# Designing a minibinder against proteasome subunit beta

The target is proteasome subunit beta from Endopterygota.

Target sequence: MQPDFDFTDTPVSTGTTIMAVEFDGGVVIGADSRTSSGAYVANRVTDKLTRITDKVYCCRSGSAADTQAIADIVAYSLNYHENQTNKDALVFEAASEFRNYCYSYRESLLAGIIVAGWDEQRGGQVYSIPLGGMLTRESCTIGGSGSSFIYGFVREHYRPNMALEDCVTFVKKAVQHAIYHDGSSGGVVRIGIITKDGIERRIFYNTESGASAVSSTPSFISSE

Starting binder: GDEEEEEEVKERAKEAARRIGRRHGFRPPTRNVRVLDIDPFVDDDGYTDYYVELEVRNGDGDRMHLLLYYDPELRRFYLADITFSIAPREN

Computed backbone of the complex, before any changes:
């Protein structure tokens, strides 16, 4: 008789690595760029860092189609409200809207969301919205199939209030590590830096091959 | 009935969550595995499948949030989504 339960090493919808880290001046968000359908790689340059407002972004995991639909709805709703009030949306307002849609559509939506950004009230903020809709404020969160491969690295190296460039390097290395180890994650590393001045985007194209990444995995950990 | 099946699925989901945590170096105490929600639905073959949402906490204050899918025909859980939240390091 086989065991009564089993586990898989990847989510059934799509492979993804997403990450968001709060620092004193704002947040750094990061993601891989691969979208797959089963074993088939559907897109290797996907942008999983989705704009909601100039200073609030979401990181999508799970089914790309389902999460993109929710992200578009929230972006439209917040943009409408900003136009009616002439005030920038708060990060918490964006996270709350996402939570409402995630909960309302949970039977058809198979993805958690990270909402991260900057507002004048609270500065840099990261919110985790698992599929169950429980909204939590986080200082550092990782999601998607790749997150299990990088938990140890992130636990060991995360520190609150990192300097901006140290935080970017930290997120870049974490996502690169996930791309190396998680067969469902891949492509480039996309980084967003969100501060009072808006977002700065960076892309790192030189993700190491499997052989190179194997030989350099300890160096990633040791090269802080 | 259905309530008995849901309770069995919840208990088995907790064990699946513990195994996933152990595999990735995220060792939870037993009391820190909670089922947050269980959503049944009828599949194309008329069987009741489940999505089970769980939260696991460890001694560092980190949290692992899981979404599991239960296939009653295979009596197996599949990992649908996973998220980790990292507590600030205590020096």
């Amino acid at each position: 008789m086989q065991p009564d339960f089993d586990f898989t090493d990847t989510p059934v919808s799509t492979g993804t690595t997403i990450m968001a880290v709060e620092f004193d001046g704002g947040v750094v968000i990061g993601a891989d760029s691969r979208t797959s359908s089963g074993a088939y790689v559907a897109n290797r340059v996907t942008d999983k860092l989705t704009r909601i407002t100039d200073k609030v972004y979401c990181c999508r995991s799970g089914s790309a189609a389902d999460t993109q639909a929710i992200a578009d709805i929230v972006a439209y709703s917040l943009n409408y409200h900003e136009n009616q009030t002439n005030k920038d949306a708060l990060v918490f307002e964006a996270a709350s809207e996402f939570r409402n849609y995630c909960y309302s559509y949970r039977e058809s939506l198979l993805a958690g969301i990270i909402v991260a950004g900057w507002d004048e009230q609270r500065g840099g903020q990261v919110y985790s919205i698992p599929l169950g809709g429980m909204l939590t404020r986080e200082s550092c969160t990782i999601g998607g199939s790749g997150s299990s491969f990088i938990y140890g690295f992130v636990r060991e190296h995360y520190r609150p209030n990192m300097a901006l460039e140290d935080c970017v390097t930290f997120v870049k290395k974490a996502v690169q590590h996930a791309i190396y180890h998680d067969g469902s994650s891949g492509g480039v590393v996309r980084i967003g830096i969100i501060t009072k001045d808006g977002i700065e985007r960076r892309i790192f194209y030189n993700t190491e091959s499997g052989a190179s990444a194997v030989s350099s995995t300890p160096s990633f950990i040791s090269s802080e | 009935g259905d309530e008995e099946e849901e309770e069995e699925v919840k208990e088995r989901a907790k064990e699946a969550a513990r195994r996933i945590g152990r595999r990735h170096g995220f060792r939870p105490p037993t009391r820190n595995v909670r089922v947050l929600d269980i959503d049944p639905f009828v599949d194309d073959d008329g069987y009741t499948d489940y999505y089970v949402e769980l939260e696991v906490r460890n001694g560092d204050g980190d949290r692992m949030h899981l979404l599991l899918y239960y296939d009653p025909e295979l009596r197996r859980f599949y990992l649908a989504d996973i998220t980790f939240s990292i507590a600030p390091r205590e020096n």

All structures and binding effects here are computational predictions, not experimental measurements.

## Candidate 1

Problem: Suppose the starting binder takes D to I at position 39 and I to F at position 86. What happens to its binding?

Solution: Probably little changes, and the parent sequence stays. I39 trades a salt bridge with target R106 for packing against R106 and E107. F86 keeps its strand's backbone hydrogen bond to target C140 and extends its packing to I142 and R155. A loss and a gain may cancel.

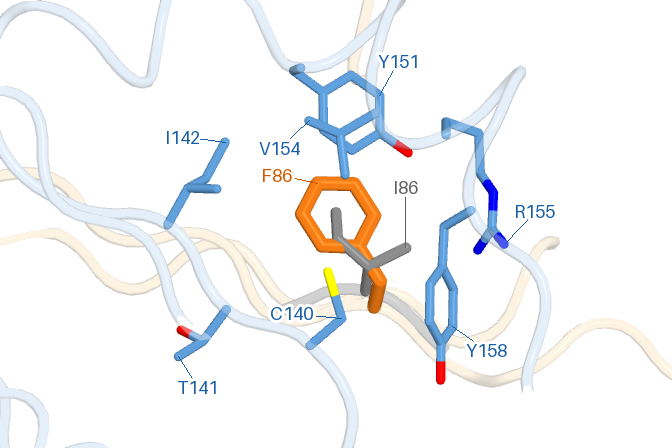
I to F at position 86 near target C140, I142 and Y151, with the old side chain gray, the new one orange and target residues blue. Only one of the repeated predictions is pictured each time, with dashes for its possible hydrogen bonds; the text goes by what most predictions agree on, which may be fewer bonds.

## Candidate 2

Problem: Do H to F at position 24, A to Q at position 80 and I to F at position 86 improve recognition of the target?

Solution: Yes, predicted recognition improves, and this becomes the parent sequence. In the helix, F24 gives up a hydrogen bond but still rests on target S148. Q80 gains a backbone hydrogen bond to target S13, and F86 again spreads across a largely hydrophobic patch. No single mutation can take the credit.

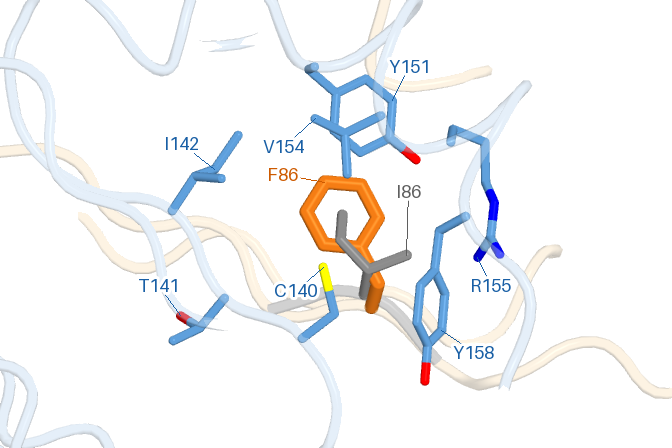
I to F at position 86, with target I142, Y151, V154 and R155.

## Candidate 3

Problem: Will F to I at position 26, I to Q at position 82 and F to W at position 86 let the binder engage more strongly?

Solution: No, far less strongly in the prediction, so all are dropped. I26 still touches target Y151, Q82 replaces backbone pairing with target G144 by side-chain hydrogen bonds, and W86 reaches target S139 and Y158. The binder shifts and loses several contacts with target R155, perhaps because the edge strand is disturbed.

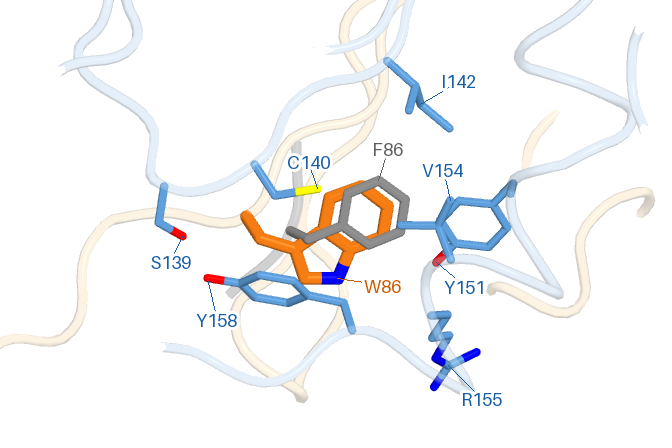
F to W at position 86, with target S139, Y151 and Y158.

## Candidate 4

Problem: Suppose we introduce R to L at position 27, D to E at position 62 and P to R at position 88. How does binding respond?

Solution: It probably weakens greatly, and the parent sequence stands. L27 only grazes the target, while E62 preserves the bonds to target Y151 and R155. R88 loses proline's packing on target P160, and removing that rigid residue may also loosen the binder's tail.

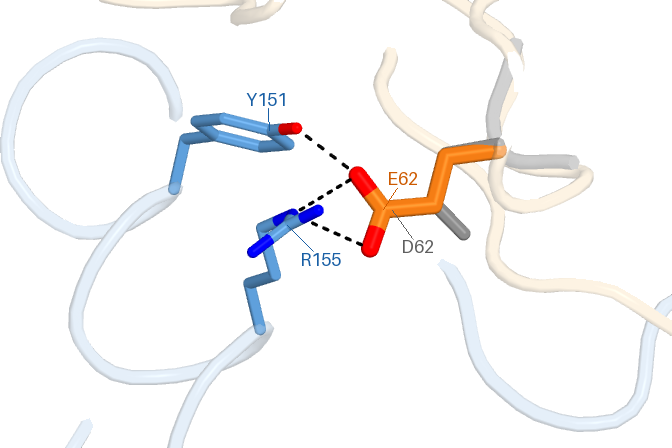
D to E at position 62, with target Y151 and R155.

## Candidate 5

Problem: Do H to V at position 65 and Y to Q at position 78 confer better recognition?

Solution: Yes, modelled recognition improves, giving a new parent sequence. V65 largely withdraws from target P130, while Q78 packs on target V12, where tyrosine had no steady contact. Binder E53 now lies against target P130 and hydrogen-bonds to the L131 backbone, possibly using room the histidine vacates.

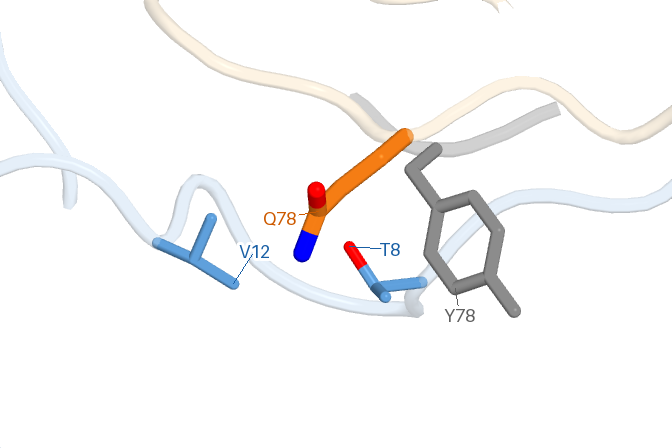
Y to Q at position 78, with target T8 and V12.

## Candidate 6

Problem: Will T to I at position 30 and R to K at position 63 strengthen engagement?

Solution: No, predicted strength is about the same, and neither is kept. Loop position 30 has no stable target contact either way. K63 retains arginine's hydrogen bond to target T136 and salt bridge with E138, so either positive side chain seems adequate.

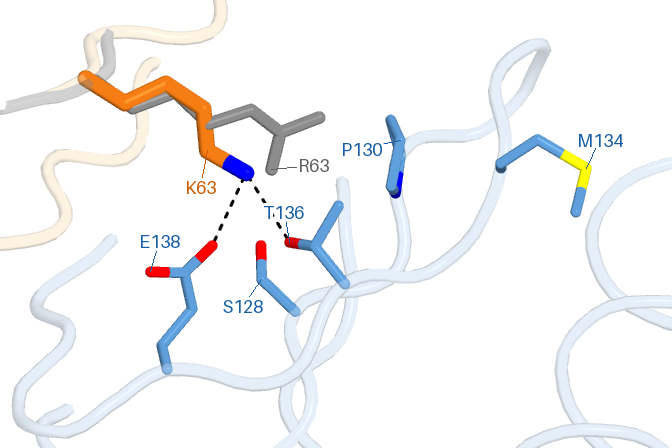
R to K at position 63, with target T136 and E138.

## Candidate 7

Problem: Suppose the binder receives R to L at position 12, D to I at position 39 and E to L at position 55. What happens?

Solution: Binding probably changes little, so the parent sequence remains. L12 and L55 gain packing on target P3 and M134, respectively. I39 loses both the attraction to target R106 and the repulsion from E107, which may offset each other.

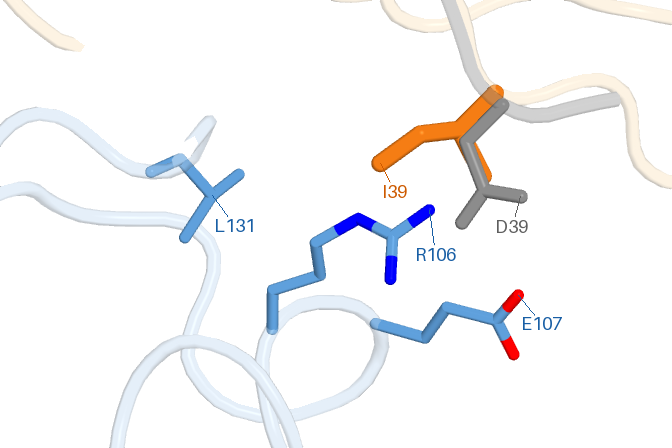
D to I at position 39, with target R106 and E107.

## Candidate 8

Problem: Do R to S at position 19 and F to M at position 24 improve recognition?

Solution: No, computed recognition is essentially unaffected, and neither carries forward. S19 still touches target F5, and M24 still covers target S148. Both helix positions appear to tolerate different shapes.

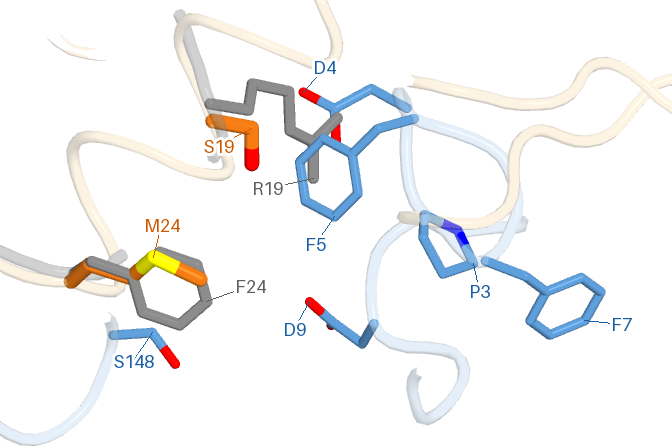
R to S at position 19 and F to M at position 24, with target F5 and S148.

## Candidate 9

Problem: Will F to W at position 26, N to S at position 58 and D to E at position 62 tighten the interaction?

Solution: No, it is predicted to weaken, and the parent sequence stays. W26 adds a hydrogen bond to target Y151, but the shorter S58 loses one. E62 keeps aspartate's contacts, yet both candidates carrying it fare worse, so its extra length remains a suspect.

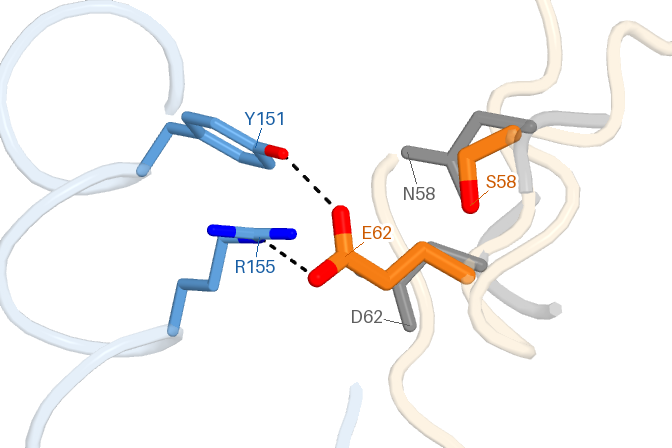
D to E at position 62 and N to S at position 58, with target Y151 and R155.

## Candidate 10

Problem: Suppose we make Y to S at position 51, T to H at position 83 and S to Y at position 85. What becomes of binding?

Solution: It likely weakens, so these are discarded. S51 loses tyrosine's packing on target L110. H83 gains a hydrogen bond to target S61, while Y85 exchanges serine's hydrogen bond to target T141 for broader packing. The added bulk apparently fails to repay the losses.

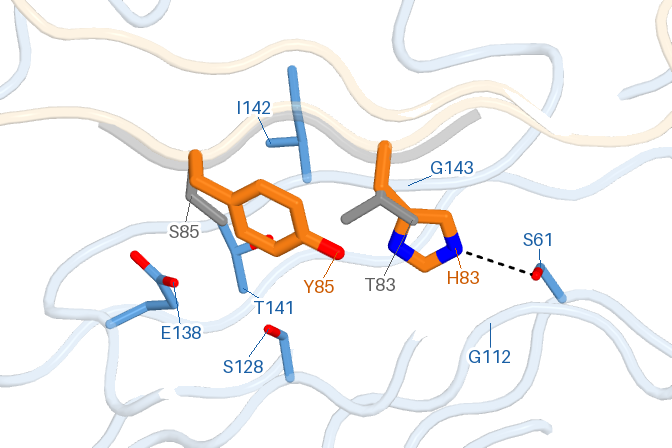
T to H at position 83 and S to Y at position 85, with target S61, E138 and T141.

## Candidate 11

Problem: Do R to M at position 12, E to V at position 15 and D to E at position 60 enhance recognition?

Solution: No, predicted recognition holds level, as does the parent sequence. M12 gains packing on target F5, V15 maintains it, and position 60 still only brushes target R155. A more hydrophobic helix seems to add little beside this possibly flexible target tail.

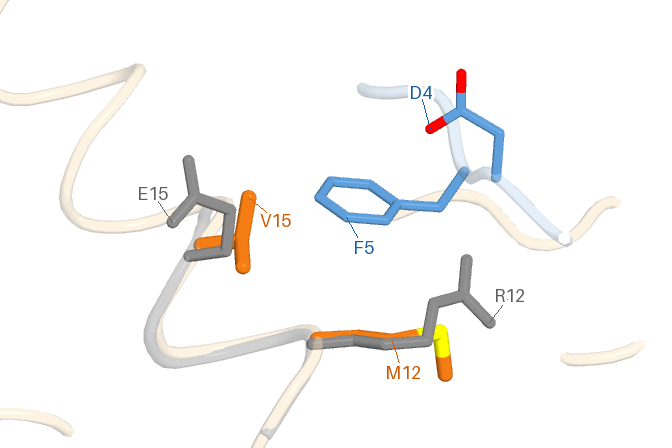
R to M at position 12 and E to V at position 15, with target D4 and F5.

## Candidate 12

Problem: Will E to I at position 53 and D to S at position 81 let the binder grip more strongly?

Solution: No, less strongly in the model, and neither is retained. I53 touches target L131 but cannot make glutamate's hydrogen bonds to the L131 and G132 backbone. S81 loses aspartate's bond to the target G112 backbone. Both carboxylates plausibly act as anchors.

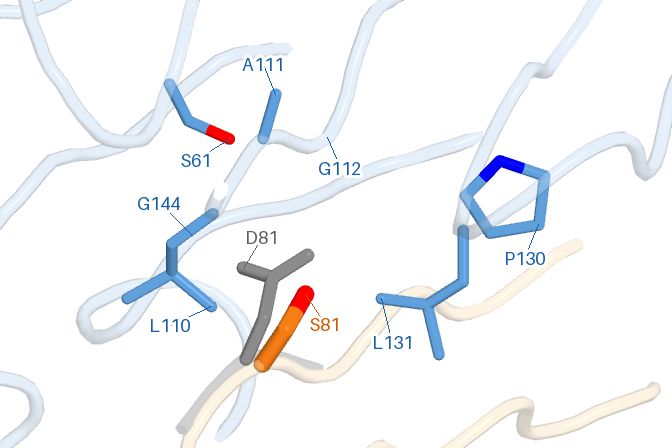
D to S at position 81, with target A111, G112 and P130.

## Candidate 13

Problem: Suppose we introduce E to F at position 15, D to H at position 39 and L to I at position 79. How does binding change?

Solution: Probably very little, and the parent sequence stands. F15 loses contact with target F5, and position 79 remains peripheral. H39 exchanges the salt bridge with target R106 for a hydrogen bond to E107, seemingly an even trade.

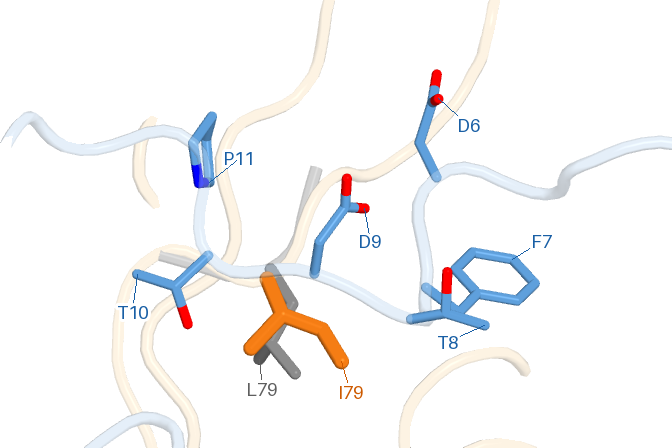
L to I at position 79, with target T8, T10 and P11.

## Candidate 14

Problem: Do A to L at position 16 and S to R at position 85 improve recognition?

Solution: No, predicted recognition worsens, so both are dropped. L16 touches target F5 as alanine does. R85 loses the hydrogen bond to target T141 without forming a salt bridge to E138, and binder R63 loses its bond to target T136. Crowding is a possible cause.

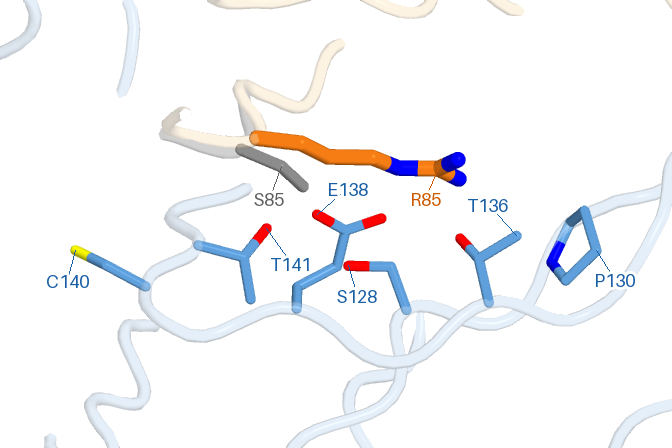
S to R at position 85, with target T136, E138 and T141.

## Candidate 15

Problem: Will E to D at position 53 and F to M at position 86 strengthen engagement?

Solution: No, computed binding is weaker, and the parent sequence remains. M86 keeps phenylalanine's contacts and adds target Y158. D53 keeps its charge but loses the hydrogen bonds to target L131 and G132, suggesting that reach matters.

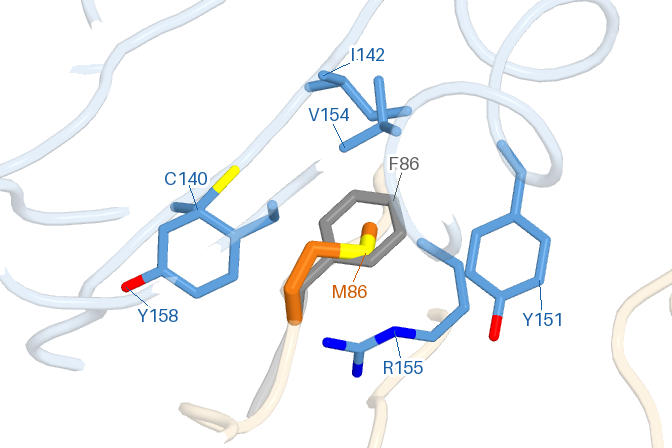
F to M at position 86, with target I142, Y151 and Y158.

## Candidate 16

Problem: Suppose the binder takes R to V at position 12, F to Y at position 26 and F to Y at position 77. What happens?

Solution: Binding likely weakens sharply, and none is kept. V12 and Y77 add contacts along the target's N-terminal tail, and Y26 reaches target R155. These gains do not explain the decline, but the binder also shifts, losing packing on target L110 and P130.

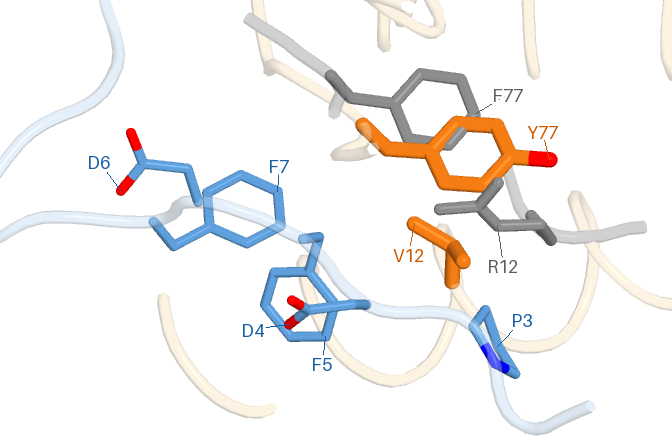
F to Y at position 77 and R to V at position 12, with target P3 through F7.

## Candidate 17

Problem: Do R to E at position 19, R to E at position 63 and N to Y at position 91 confer better recognition?

Solution: No, predicted recognition is far worse, and the parent sequence stays. E19 leaves target F5, while terminal Y91 gains packing on target R159. E63 loses the bond to target T136 and turns the salt bridge with E138 into a repulsion, probably the largest cost.

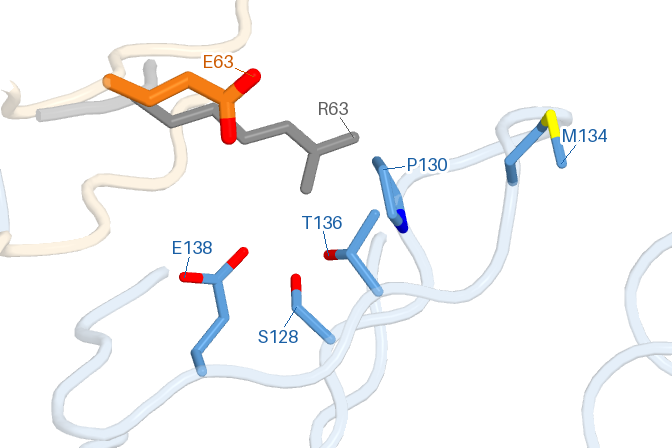
R to E at position 63, with target T136 and E138.

## Candidate 18

Problem: Will E to S at position 53 and R to L at position 63 let the binder engage more strongly?

Solution: No, less strongly by prediction, so neither is adopted. S53 still touches target L131 but loses the hydrogen bonds to that loop. Uncharged L63 gives up the bonds to target T136 and E138. Both losses likely contribute.

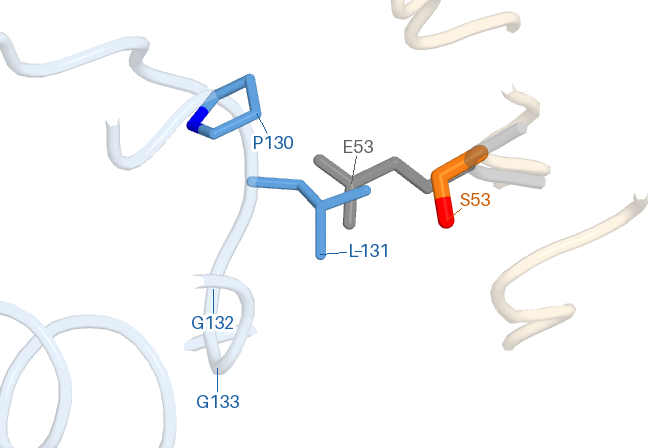
E to S at position 53, with target P130, L131 and G132.

## The best design and what the target favors

Candidate 5 is best overall, with a confidently modelled interface and much better predicted binding than the start. It carries F24, V65, Q78, Q80 and F86.

Final binder: GDEEEEEEVKERAKEAARRIGRRFGFRPPTRNVRVLDIDPFVDDDGYTDYYVELEVRNGDGDRMVLLLYYDPELRRFQLQDITFSFAPREN

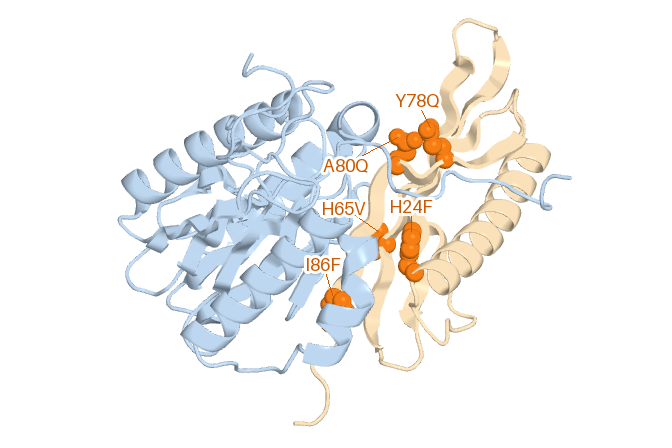
The final complex, with the target pale blue, the binder pale orange and mutated side chains as orange spheres.

The predictions favor an edge strand whose positions 82, 84 and 86 pair with the backbone of target G144, I142 and C140. Phenylalanines at 84 and 86 cover the patch around target I142 and Y151, with a small hydrogen-bonding serine between them. Binder F26, N58 and D62 surround target Y151, while Y51 and P88 pack on target L110 and P160.

They also favor polar anchors: a full-length glutamate at binder position 53, aspartate at 81, and arginine or lysine at 63 facing target E138. Position 39 and the helix face at 15, 19 and 24 seem more tolerant.

Because mutations come in groups, individual causes remain inferences. Still, the predictions argue against shortening E53, removing or reversing the charge at 63, enlarging S85, or adding contacts at the price of shifting the binder.